The target was gamma-glutamylcyclotransferase from Agaricomycetes.

Target sequence: MTIDAIPHPTLYFGYGSNLWIDQMNRRCPESKLVGIGLLKDWKWSINRRGYANIIPSPDDIVYGLVYELSPSDEASLDRSEGAPVIYAKQNHPIAFTPLAVHTHHNHPDAQAPEASSPGSESNSTTAKEMLVYVDIKRTKPGPPKEEYIYRINKGIVDGVKSGIPMAYFDKYFRQSIPPLPEVADEPEVKDPFDPQLYYVEA

Starting minibinder: MDFGEYGLSEKEVFDLFLIALFESDNYPEAKAEYIEEVLRQAGLEGSEEAYRFLASLFNEYFRDYMADGVEISAV

The two are predicted to dock like this:
């Protein structure tokens, strides 16, 4: 007889197209964006399938958005990622910075100011174990899928609005992901897994 | 038709479906290639009946996997 762990939400580190919050909301309707993650000694790249991946790389970094997932959200995300067949699920300690939600940044969601400081107020980040999806089989770099360029650019906007430095995206993303043109529509960018696009009887 | 009789578990067939779905640039074309490879391994190369059965199964998997407009994409 085992003692069940007390259920608490899974922390998920999204470093690719799930930086696009609208996409994440569609995939994981119960998820909550809770902050920014920084994974040290890993490097972001587009792999040979044309999608984001991360691999161990000393002195490199990966920023991402951190979401709390319900169990049903995690199941849905596993489907989106083709886990465990396509992306492997891993857990990594990741530096977590909570969102600055309508409070001054010098007050991380703390109790009202007792002049006595909780000793942790000077430390606005903590390392937390987070769920990460990693493709351990397709690690060689390659060009991005055209439809993915659109989704990643949407994610860059949301990442910057959430507090990820633009310089991070300039350094790591823009080598592979050109900015979107200022065209009003999206004529040629397609989700490769759109059911209407791929439902065909044999 | 149950592909277990030909040495392939339902899990193995589903995993091949996922590989075809996620790794291809053109799923309808990749679907045919993966189905043909399954048939080849099972000793059923050229069987139209087995092909149709497996194609119907992949269509069923696709419909169920992609239900309700779930966006499926890498990371």

All the structures and binding outcomes here were computed, and none was measured.

The first candidate carried Y65I, in the binder's third helix, where the tyrosine lay against target R79 and hydrogen-bonded to its backbone. The mutation was predicted to weaken binding, and the binder could no longer be placed reliably. Isoleucine has neither the ring nor the hydroxyl, so it probably could not hold R79 in the same way.

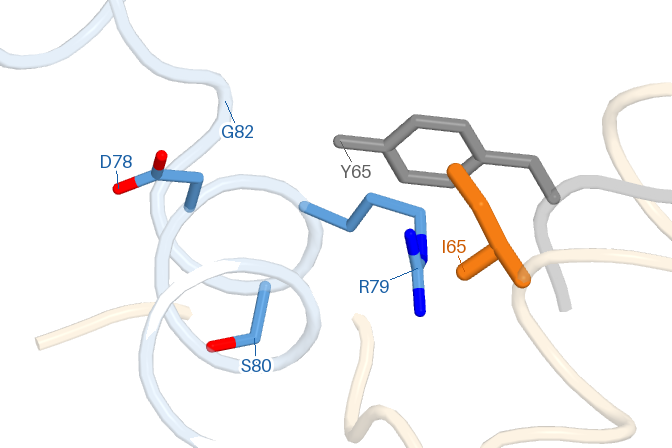
Y65I near target D78, R79, S80 and G82, with the old side chain in gray, the new one in orange and target residues in blue. In every panel, a dashed line is a polar contact in that particular model; the text goes by what most predictions agree on, which may be fewer bonds.

Next came E60R/F62Y, in the same helix. Binder E60 had no lasting contact, while F62 rested on target Y198. This candidate scored above the starting design and became the running best. R60 found no steady partner either, but Y62 hydrogen-bonded to the backbone of target Y199 and leaned on V200. The added hydroxyl may have helped, though the two mutations were not separated.

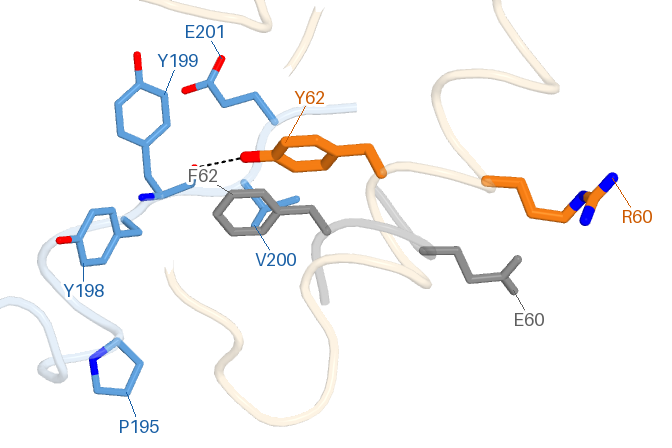
E60R/F62Y, with target Y198, Y199 and V200.

I72L took us into the binder's C-terminal tail, where the isoleucine only grazed target S80. The modelled interface improved, and the mutation was kept. Leucine itself just brushed target R27, S80 and R151, but its neighbors changed partners: binder E71 gained a salt bridge to target R27, and binder S73 traded that arginine for hydrogen bonds to target R49 and R151. Moving the side chain's branch away from the backbone may have let the tail settle differently.

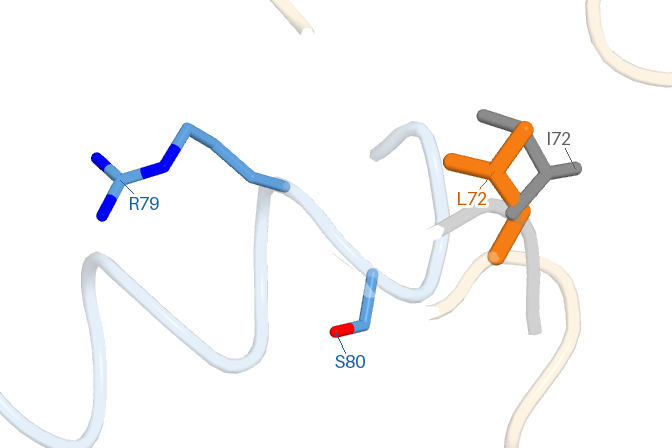
I72L beside target R79 and S80.

D68Y changed an aspartate just past the third helix, in faint contact with target R79. It scored far below the running best and yielded no trustworthy binding arrangement. A small acid plausibly suited this arginine-bearing surface better than a bulky, neutral ring.

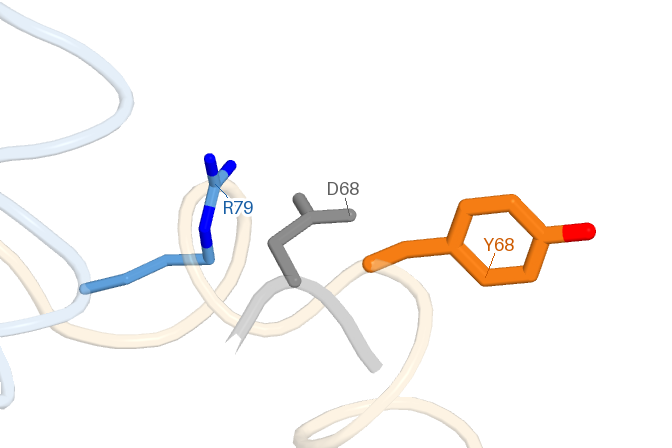
D68Y overlaid on the earlier design's pose, beside target R79.

With Y65W we returned to the tyrosine that held target R79 through packing and a hydrogen bond. The prediction was much weaker binding, with the binder's placement uncertain. Since isoleucine had also fallen short, neither hydrophobicity nor aromaticity seemed sufficient; the site probably favored tyrosine's particular shape and hydroxyl.

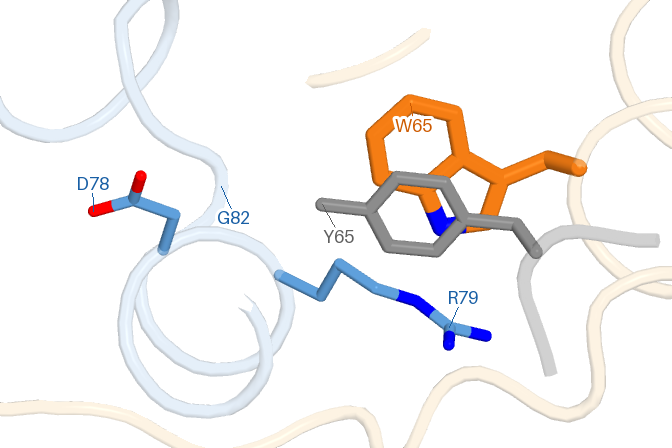
Y65W near target D78, R79 and G82.

E71S/V75A altered two tail residues. E71 had its salt bridge to target R27 and a backbone hydrogen bond to S80. The terminal V75 nestled against target Y15, E81 and Y87, its backbone bonding to S17, E81 and Y148. Together the mutations were predicted to be harmful. S71 offered target R27 only a hydrogen bond, and A75 still touched both tyrosines but exchanged the bonds to target S17 and Y148 for one to G16. Lost charge, a less well filled pocket, or both could have been responsible.

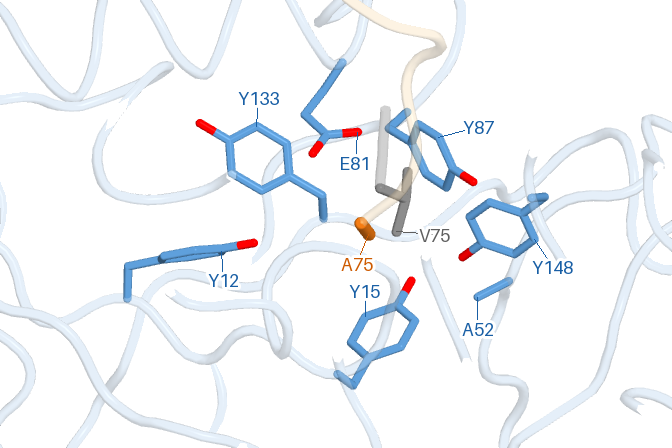
V75A among target Y12, Y15, E81, Y87 and Y148.

E71Y/S73I replaced that same salt-bridging glutamate along with binder S73, which sat against target Y51 and hydrogen-bonded to R49, S80 and R151. The modelled interface deteriorated sharply, leaving no dependable contacts to inspect. Two larger, less polar side chains were probably a poor match for the target's arginines.

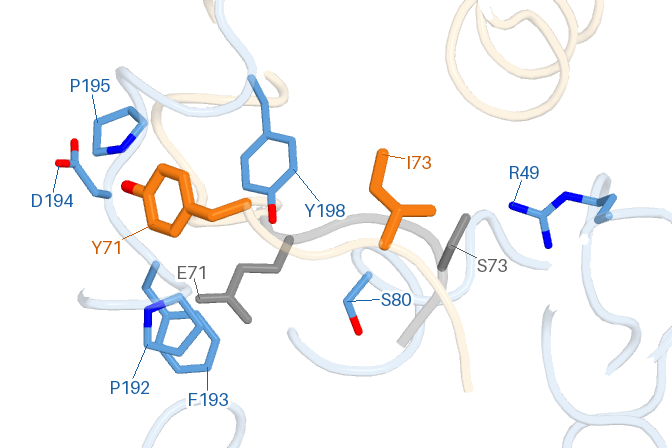
E71Y/S73I, with target R49, S80 and F193.

I19W/L72W put tryptophans in the first helix, where I19 touched target V85, and in the tail, where L72 skimmed target R27, S80 and R151. Predicted binding weakened greatly, and no convincing complex emerged. Either ring may have been too large for its site.

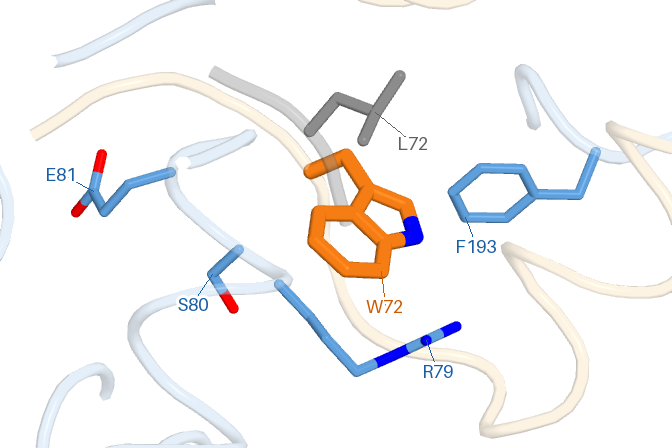
L72W near target R79, S80, E81 and F193.

E10D/Y62H paired mutations in the first and third helices. Neither old residue had a stable target contact in the running best, Y62's earlier ones having lapsed. The candidate scored far below that design and could not be positioned with confidence. The contacts did not explain the drop.

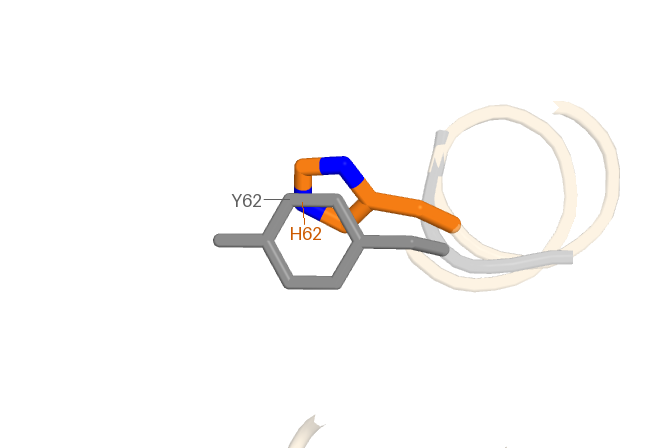
Y62H overlaid on the earlier design's pose, with no target residue close enough to draw.

In P28R/A74T, the proline of the second helix had no regular partner, while the tail alanine lay against target R27 and bonded through its backbone to S17 and R27. The pair was predicted to strengthen binding, and both were carried forward. The binder shifted on the target. R28 formed a salt bridge with target D194 and touched L197, while T74 hydrogen-bonded to target S17, N18 and E81 and met Q23. Binder D68 also gained a salt bridge to target R27. Threonine, with both a hydroxyl and a methyl group, seemed well suited to this polar site, although the arginine could also have contributed.

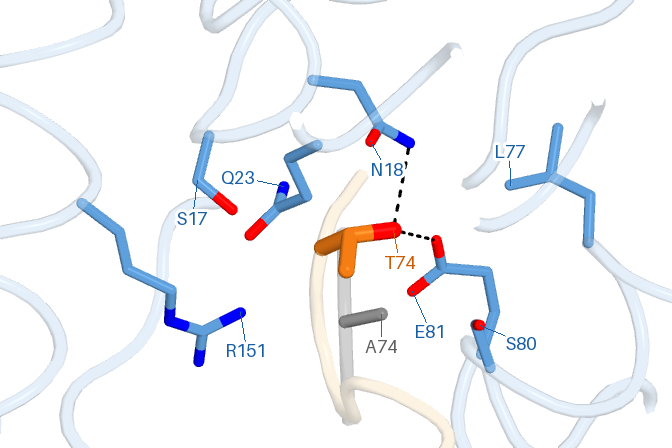
A74T among target S17, N18, Q23 and E81.

Then came Y62F/D68G. By now binder Y62 lay against target F193 and Y198 and bonded to the F193 backbone, while binder D68 formed salt bridges with target R27 and R79. This combination was predicted to be very harmful. F62 kept only the Y198 contact, and G68 held nothing steadily. The lost salt bridges and glycine's flexibility were plausible causes, but a hydrogen bond had disappeared too.

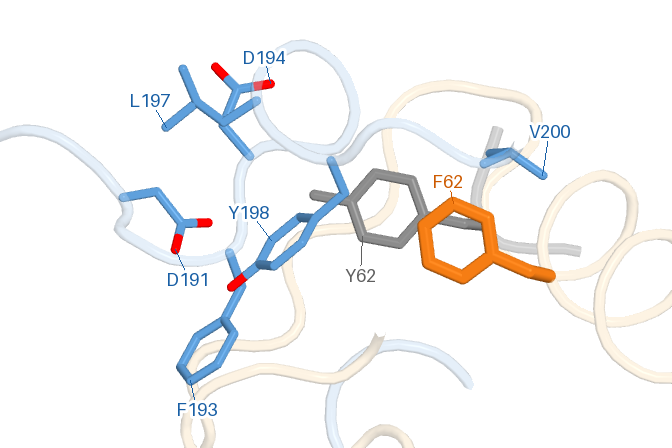
Y62F near target F193, D194, Y198 and V200.

T74A removed the threonine that engaged target S17, N18, Q23 and E81, leaving binder R28 in place. The result scored far below the running best. Alanine retained just a backbone hydrogen bond to target E81. This reversal isolated the threonine's value in this design, and suggested that its side chain helped align the tail's backbone as well as making bonds of its own.

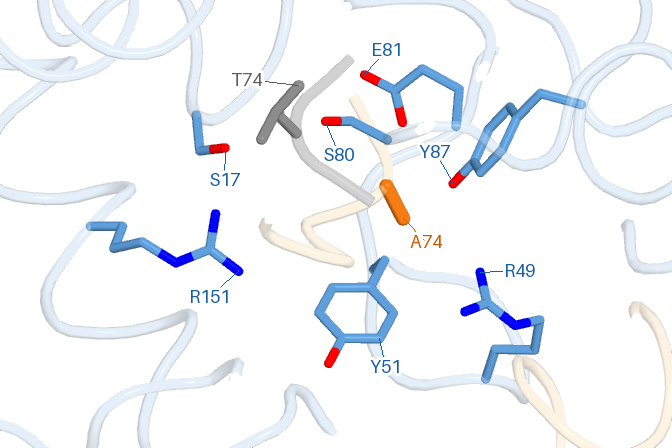
T74A, with target S17, S80, E81 and R151.

L72V shortened the tail leucine, which now rested on target F193 and bonded through its backbone to R151. The modelled interface deteriorated badly. Valine still reached F193, but the R151 bond vanished, as did both salt bridges from binder D68. Like the original isoleucine, valine branches right beside the backbone, which may have disfavored the shape the tail needed.

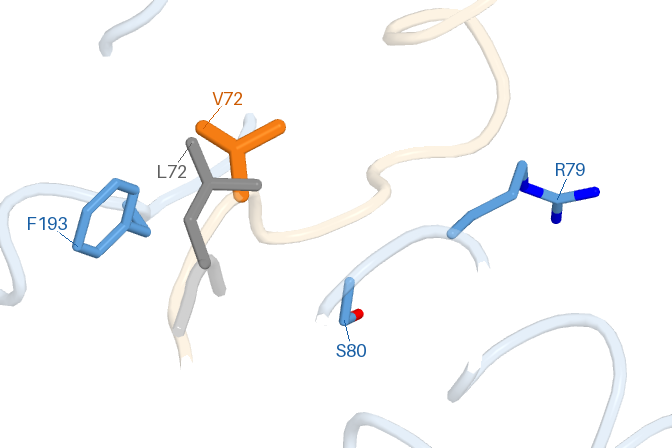
L72V beside target R79, S80 and F193.

Y62F/R63K again changed the tyrosine contacting target F193 and Y198, this time with a neighboring arginine that scarcely reached Y198. The pair was predicted to be harmless, scoring about level, and the running best stayed as it was. F62 lay against both target rings without the hydrogen bond, and K63 had no persistent contact. The hydroxyl thus looked dispensable here, making D68G the likelier source of the earlier loss.

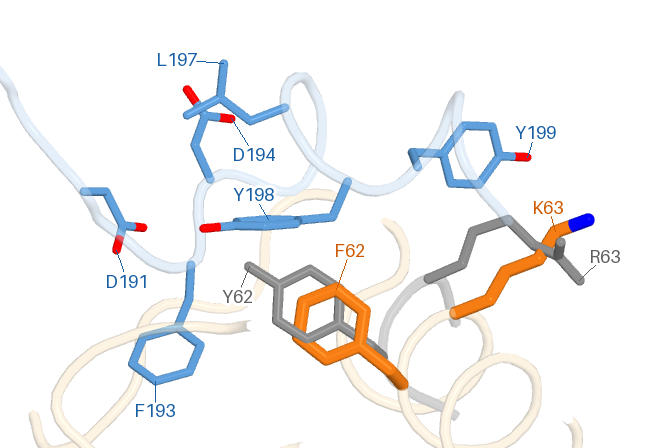
Y62F/R63K near target F193, L197 and Y198.

Y34F took the hydroxyl off a second-helix tyrosine that had no steady contact with the target. It was predicted to be helpful and joined the running best. Phenylalanine made no such contact either, and some contacts elsewhere were lost, so the interface offered no explanation. An effect on the binder's own packing was one possibility.

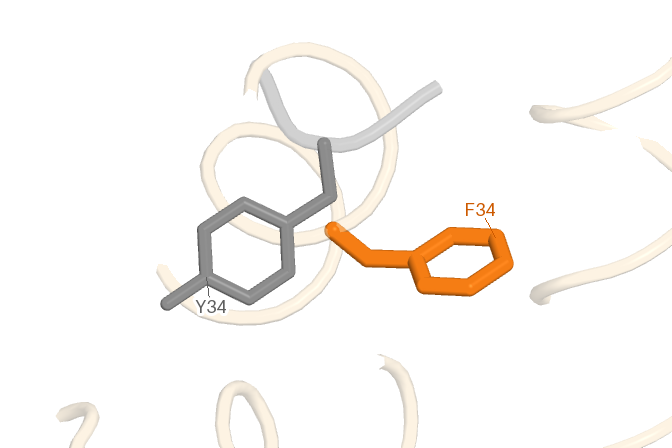
Y34F, with no target residue near enough to draw.

E71T/T74Y revisited the tail. E71 now formed a salt bridge with target R26 and contacted R27 and S80, while T74 maintained its network with target S17, N18, Q23 and E81. The candidate scored below the running best. T71 only grazed target S80 and R151. Y74 spread across target N18, Q23, R27 and S80 and kept backbone bonds to S17 and E81, but lacked threonine's side-chain hydrogen bonds. Broader packing apparently did not repay the polar contacts lost at the two positions.

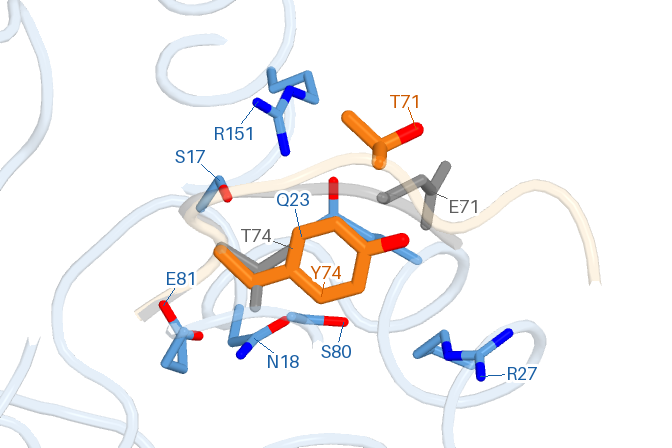
E71T/T74Y, with target S17, N18, Q23, R27, S80 and E81.

The best design overall therefore combined P28R/Y34F/E60R/F62Y/I72L/A74T. It scored far above the starting design, and its interface was predicted with confidence.

Final sequence: MDFGEYGLSEKEVFDLFLIALFESDNYREAKAEFIEEVLRQAGLEGSEEAYRFLASLFNRYYRDYMADGVELSTV

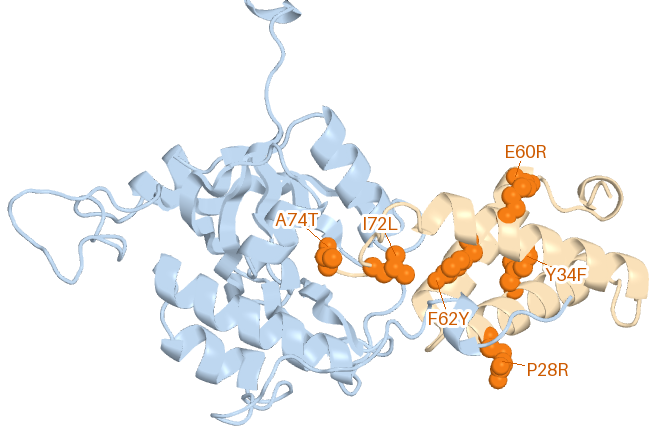
The whole final complex, with the target in pale blue, the binder in pale orange and the mutated side chains as orange spheres.

So what did this target want from a binder? The predictions favored a tail anchored by hydrogen bonds, many from its backbone. The clearest preferences were threonine at binder position 74, bonding to target N18 and E81, and leucine at 72, ahead of isoleucine or valine. Paired mutations gave less direct support for a small polar residue at 73, by target R49, and for valine at 75, against target Y15, A52 and Y87. Acids were favored at binder positions 68 and 71, facing the patch formed by target R26, R27 and R79.

On the helices, the predictions favored tyrosine at 65 against target R79, and tyrosine or phenylalanine at 62 against target F193. Other contacts in the final model were never tested individually: binder L18 and I19 covered target V85, binder F22 lay among target R49, S80 and I86, binder Y27 met target F193 and Y198, and the binder's acids E23 and D25 paired with target R48 and R138, and with K145, respectively. The changes to avoid, by these predictions, were replacing Y65, removing the tail's acids or hydroxyls, and crowding that tail with large aromatic side chains.